Designing a nanobody against a lithostathine-like protein from Hyalella azteca

The site on this lithostathine-like protein poses a problem of mixed chemistry. Acidic side chains lie near arginines, so a binder charge that attracts one neighbour may repel another, while nearby loops offer proline rings and exposed backbone.

Target sequence: MELPKLLYHTCEITQACKPGFEAVGGFCYFFSTNAVNFATARSSCPLGSVLAYPSSAAQMADLVAYLNNNKSGITDWWVALTLNAGQWFWSDGTVTTGENLGNSNNEPCARLDAPPNYAPRDNSCTITYRFVCQYK

Starting nanobody: EVQLVESGGGLVQAGGSLRLSCAASGSISGAEKAGWYRQAPGKQRVVVASIHSDGDAHYSNSVKGRFTISRDNAKNTVYLQMNSLKPEDTAVYYCWLRYGPDDSYWGQGTQVTVSS

This is the structural model for those sequences.
Amino acid sequence: MELPKLLYHTCEITQACKPGFEAVGGFCYFFSTNAVNFATARSSCPLGSVLAYPSSAAQMADLVAYLNNNKSGITDWWVALTLNAGQWFWSDGTVTTGENLGNSNNEPCARLDAPPNYAPRDNSCTITYRFVCQYK
Amino acid sequence: EVQLVESGGGLVQAGGSLRLSCAASGSISGAEKAGWYRQAPGKQRVVVASIHSDGDAHYSNSVKGRFTISRDNAKNTVYLQMNSLKPEDTAVYYCWLRYGPDDSYWGQGTQVTVSS
């Protein structure tokens, strides 16, 4: 099937997010309304999505701005950032650091903590927080 | 259930200072977070500052260096010291406390008006 030449000049169009997902900076996110432990959060993302991994500064900045503008008073969002062998990894393999990301194997999971920065902060994976998912 | 009452708002000249207080009807020692939000006319309510139970504080870029949040668990009070006030700081300021995921409380708000 051939597309018209006018549509062919760009393949970069804004994709509509599925019902229940919200568009932020070229990504589609699901924001949970319930709080669960990390393992349950990871397994509870809607089909076709995974726990969010805003591993680039641009993606993180867009998500943080969205939380501040649209989720006032709602904090502590599990994300796909975990401690492994003394380093913090996003699920895409990107390494990161942060002043609130420690080196304790008792606190190997991280969430987007508190406004205005929502800087990642570690805790035990058994603590219950809301969670955010993104398209794979 | 906790009730929050803000005080200390009012009219102030640009460059001036105000100290907001948020008195809670119950213990705040169990609140993992406290904060101040503000809402200017026609705009969304946005965070100004937040503070953890351990005293770790964070500020929006627009107020960093000018505002200081603090909490006094013994007095069940949260404060916002506002220095070097600007007309763009004019808003209703709301106190916020968070004890857990679905256990948060808001004050009724106090008006701050900064004249040029």

Numbering runs sequentially along each chain rather than following an antibody scheme. The nanobody meets the site with its three binding loops, CDR1 to CDR3, and part of its framework. Every structure and binding effect here comes from computation, not experiment. Each candidate is built on and compared with the baseline, the best design so far.

1. Problem: Binder H58, in CDR2, only grazes target P115, P116 and N117. What does the replacement H58K do? Solution: Predicted affinity is much lower. The lysine brushes target E99 without pairing, while binder R45 loses its backbone hydrogen bond to target S72 and binder D54 its salt bridge to target R121. These uncompensated losses may explain the drop.

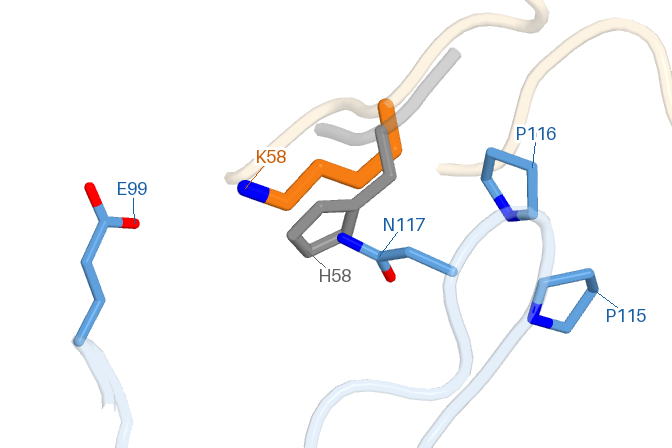
H58K near target E99, P115, P116 and N117, with the old side chain gray, the new one orange and target residues blue. Here and below, any dashes link polar atoms that lie close in one sampled model; the text follows the consensus of the predictions, so the two can differ.

2. Problem: Binder Y59, also in CDR2, lightly contacts target P116. How does the larger ring of Y59W fare? Solution: It is predicted to bind worse. Tryptophan makes the same marginal contact, so the contacts leave the loss unexplained.

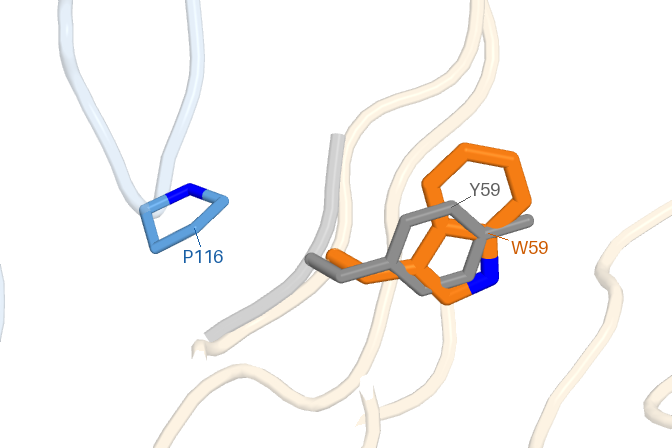
Y59W beside target P116.

3. Problem: In CDR2, binder D56 forms a salt bridge with target R121, while Y59 skims target P116. What follows from D56G with Y59L? Solution: Computed binding goes down sharply. Glycine makes no steady contact and leucine stays peripheral, although binder H58 now rests against P116. The missing salt bridge is a plausible cause, but neither replacement is isolated.

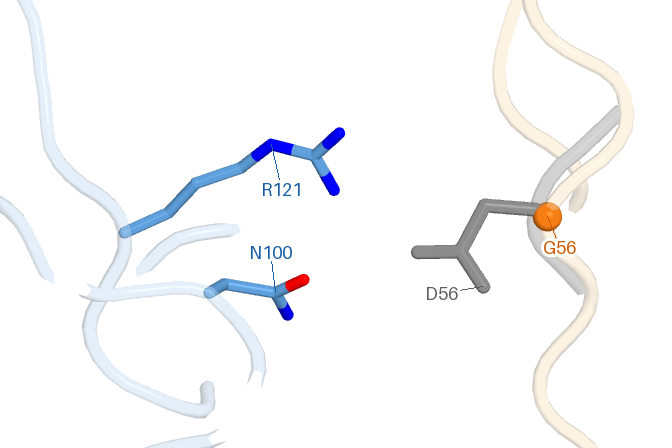
D56G near target N100 and R121.

4. Problem: Binder D56 pairs with target R121, and H58 brushes the target's proline loop. What if D56E lengthens the acid and H58G removes the ring? Solution: The pair is predicted to be highly damaging. No reliable bound arrangement emerges, so contacts cannot assign the blame.

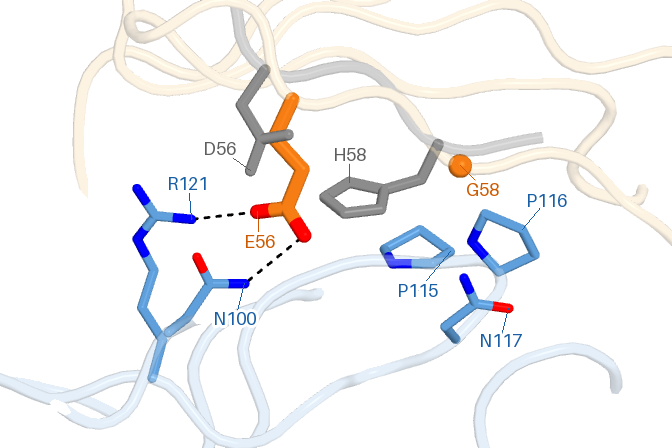
D56E and H58G with target N100, P115, P116, N117 and R121.

5. Problem: Binder E32, in CDR1, sits near the like charge of target D76, and H58 still grazes the proline loop. What does E32D with H58K do? Solution: Predicted affinity is higher, and this candidate becomes the baseline. K58 now forms a salt bridge with target E99 and lies against P116, while D32 remains near D76. Binder Q44 and P101 gain hydrogen bonds to target N69 and R130, respectively, though binder R98 loses some contact with target T75. Only E32D separates this design from candidate 1, so the shorter acid may permit a fit in which the lysine finds its partner.

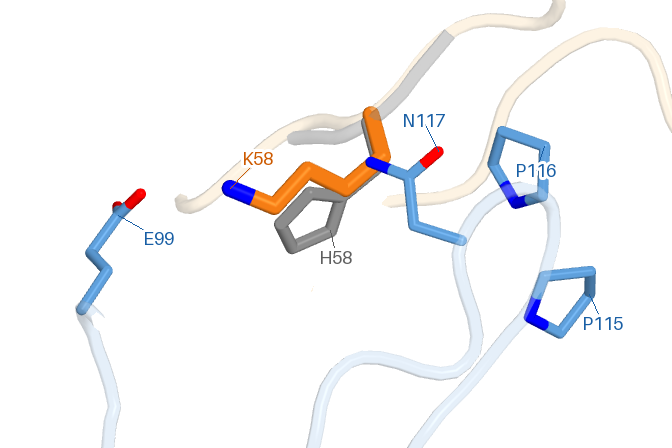
H58K with target E99, P115, P116 and N117.

6. Problem: Binder K58 engages target E99 and P116. What is the effect of K58G? Solution: It is predicted to be strongly deleterious. Glycine scarcely reaches P116, the nanobody shifts, and binder Y37 no longer rests on target G73. The lysine probably helps hold this orientation.

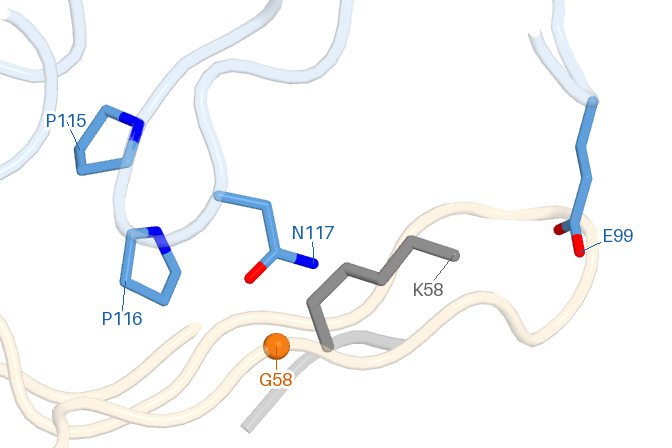
K58G with target E99, P115, P116 and N117.

7. Problem: Binder D56 pairs with target R121 but also lies near acidic target E99. What happens when D56A removes the charge? Solution: Computed binding goes down. Alanine has no lasting contact, and binder Q44 loses its hydrogen bond to the target N69 backbone. The attraction to R121 apparently outweighs the repulsion from E99.

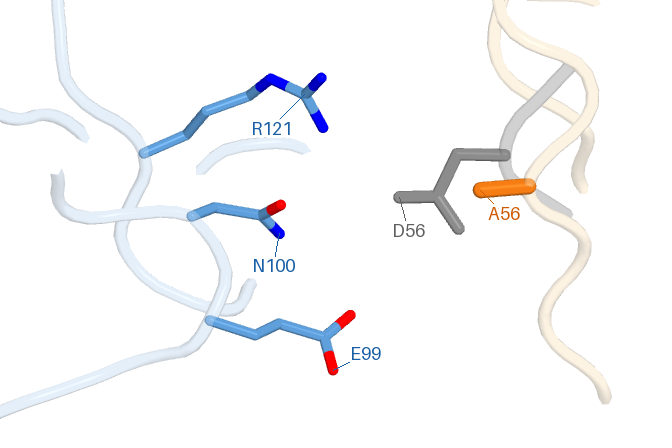
D56A near target E99, N100 and R121.

8. Problem: Binder D32 neighbours target D76, and D54, in CDR2, only brushes target R121 in this baseline. How does D32E with D54T fare? Solution: It is predicted to bind far worse, with no dependable placement on the target. The return of E32 alongside K58 echoes candidate 1, but D54T may also contribute.

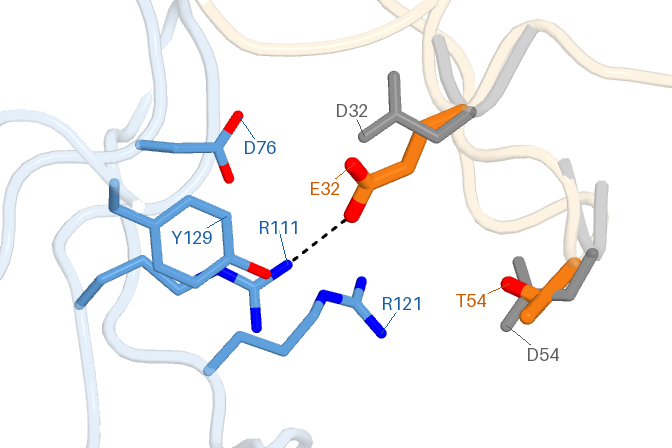
D32E and D54T with target D76, R111, R121 and Y129.

9. Problem: Binder D56 bridges to target R121 near E99, and Y59 grazes target P116. What comes of D56E with Y59H? Solution: The combination is predicted to be advantageous, and both replacements enter the baseline. E56 and H59 make much the same contacts as their predecessors. Glutamate's extra reach might improve the salt bridge, but the contacts do not establish this, and neither replacement can take sole credit.

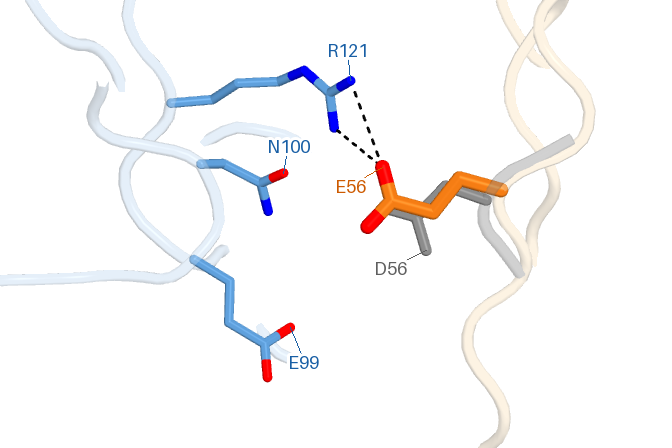
D56E near target E99, N100 and R121.

10. Problem: Binder H52, in CDR2, hydrogen-bonds to target D113 and leans on R121, while S104, in CDR3, skims target G73. What do H52Y and S104V do together? Solution: Predicted affinity is far lower, and the bound arrangement is uncertain. Tyrosine may fit the histidine's space poorly, though valine's share is unknown.

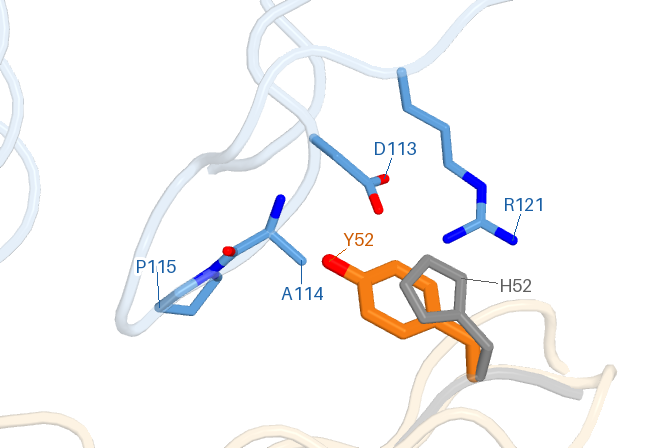
H52Y laid onto the earlier design's pose, with target D113, A114, P115 and R121.

11. Problem: Binder H52 contacts target D113 and R121, and binder E56 pairs with that same arginine. What about H52K with E56S? Solution: Computed binding goes down steeply, and no convincing complex forms. Adding a positive charge near R121 while removing its acidic partner is a plausible cause.

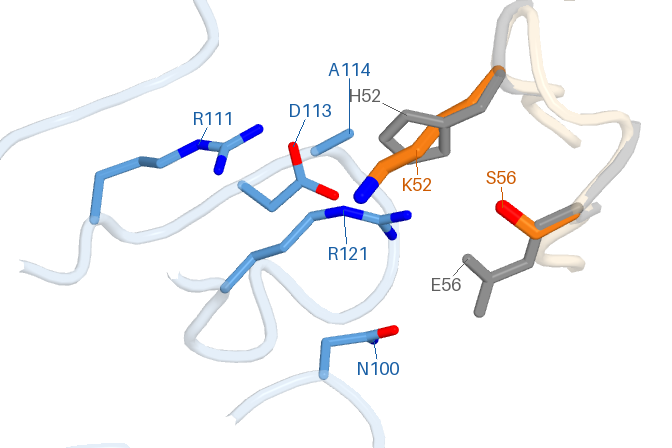
H52K and E56S laid onto the earlier design's pose, with target N100, R111, D113, A114 and R121.

12. Problem: Binder K33, in CDR1, forms salt bridges with target D76 and D113, rests on T75 and A114, and lies near R111. Binder R98, in CDR3, pairs with D76 and hydrogen-bonds to T75. What happens with K33Y and R98Q? Solution: This candidate is predicted to bind worse. Y33 keeps the packing and hydrogen-bonds to D76 and R111, and Q98 holds T75. However, both positions lose their salt bridges, and binder H52 loses its bond to D113. Leaving these target acids without a positive partner may be the cost.

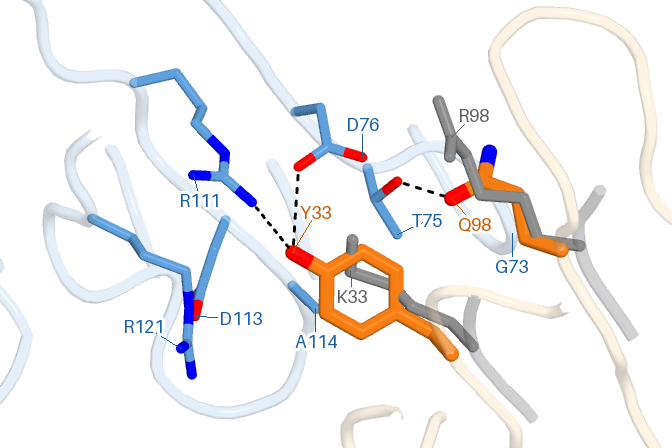
K33Y and R98Q with target G73, T75, D76, R111, D113, A114 and R121.

13. Problem: Binder H52 touches target D113 and R121, and R98 holds target T75 and D76. How does H52Y with R98K fare? Solution: It is predicted to be very damaging. Both new residues keep those partners, yet binder K58 and D54 lose salt bridges to target E99 and R121, respectively, and binder K33 loses packing against D113. Local contacts seem to survive at their neighbours' expense.

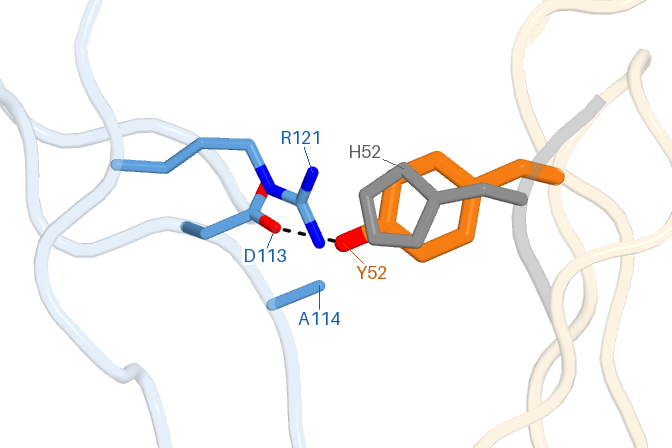
H52Y with target D113, A114 and R121.

14. Problem: Binder H52 bonds to target D113, while H59 hardly reaches target P116. What results from H52Y with H59Y? Solution: Predicted affinity is much lower, with no trustworthy placement. H52Y has now fared badly with three different companions, which implicates the larger ring without isolating it.

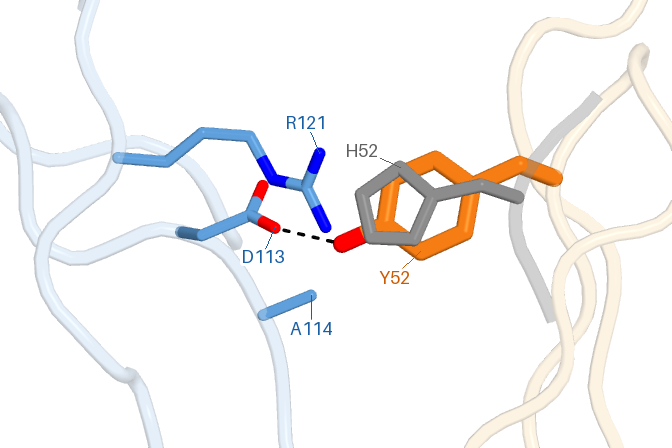
H52Y beside target D113, A114 and R121.

15. Problem: Binder R98 engages target T75 and D76, and S104 brushes target G73. What if R98D and S104R relocate the arginine and leave an acid behind? Solution: The move is predicted to be deleterious. Both residues hydrogen-bond to T75, but D98 faces acidic D76 and R104 approaches target R130. Binder D102 and D54 lose their salt bridges to target R130 and R121. Like-charge repulsion probably contributes.

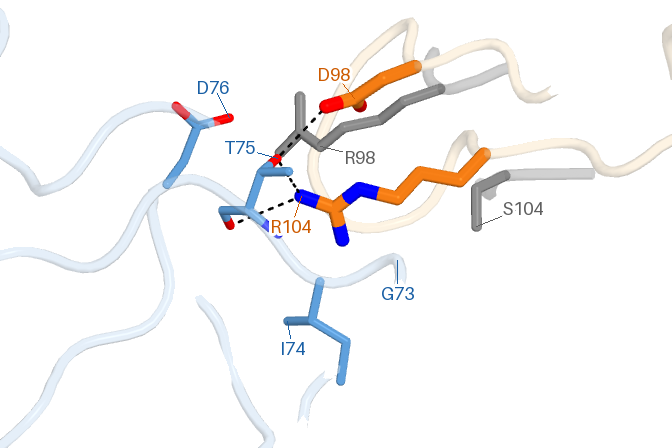
R98D and S104R with target G73, I74, T75 and D76.

16. Problem: Binder R98 offers a salt bridge to target D76 and a hydrogen bond to T75. What does R98Y do alone? Solution: Computed binding goes up, making this the baseline. Tyrosine lies against both target residues and hydrogen-bonds to D76 and the T75 backbone. Binder S50 gains packing with target P115, although binder H52 and D54 loosen their hold on target R121 and binder D32 nears acidic target D113. Packing and hydrogen bonds apparently more than repay the lost charge, perhaps because binder K33 still pairs with D76.

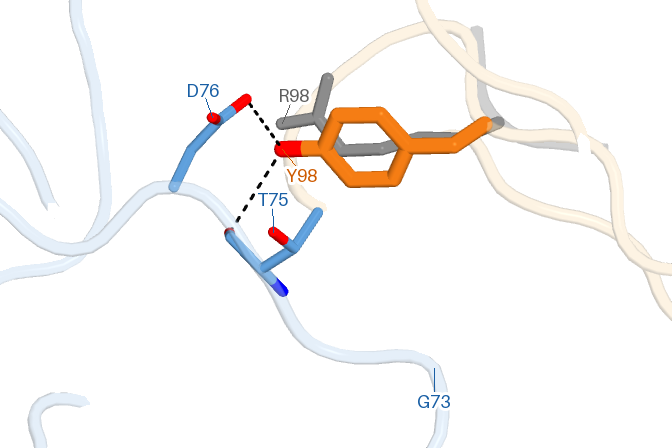
R98Y with target G73, T75 and D76.

17. Problem: Binder D102, in CDR3, forms a salt bridge with target R130. What does D102S change? Solution: The replacement is predicted to be roughly neutral, and the baseline keeps D102. Serine makes no steady contact, suggesting that this bridge adds little, as is common for charge pairs exposed to water.

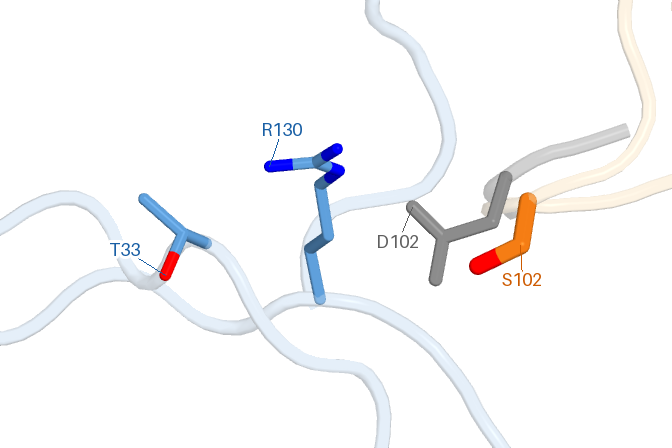
D102S near target T33 and R130.

The best design overall is candidate 16, which carries E32D, D56E, H58K, Y59H and R98Y and is predicted to bind far better than the starting nanobody.

Final sequence: EVQLVESGGGLVQAGGSLRLSCAASGSISGADKAGWYRQAPGKQRVVVASIHSDGEAKHSNSVKGRFTISRDNAKNTVYLQMNSLKPEDTAVYYCWLYYGPDDSYWGQGTQVTVSS

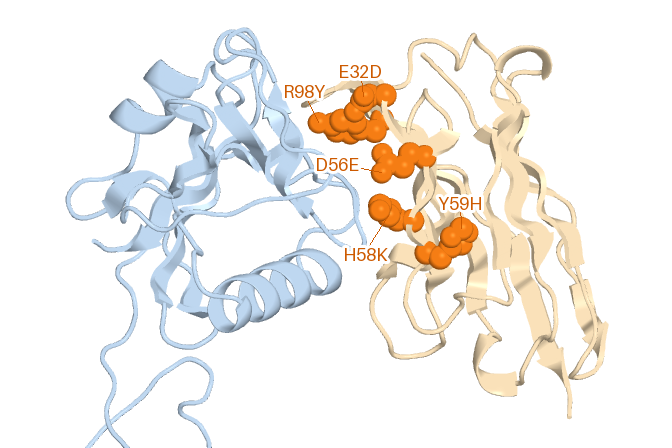
The whole final complex, with the target pale blue, the binder pale orange and side chains that differ from the start as orange spheres.

The predictions favor a binder that answers the target's charges one by one: lysine at 33 for target D76 and D113, an acid at 56 for target R121, and lysine at 58 for target E99, provided the shorter aspartate occupies 32. They also favor histidine at 52 for target D113, and tyrosine at 98, whose polar ring both packs and hydrogen-bonds at target T75 and D76. Binder Y37, V47, W96 and W106 cover the target's loops around G73 and P115 in the modelled complex, though no candidate tests them. The acid at binder position 102 appears optional.

On the binder, the predictions argue against glycine at 58, tryptophan at 59 and removing the charge at 56. With less certainty, because these replacements come in pairs, they also discourage tyrosine or lysine at 52, an acid at 98 alongside arginine at 104, and giving up the positive charges at 33 and 98 together.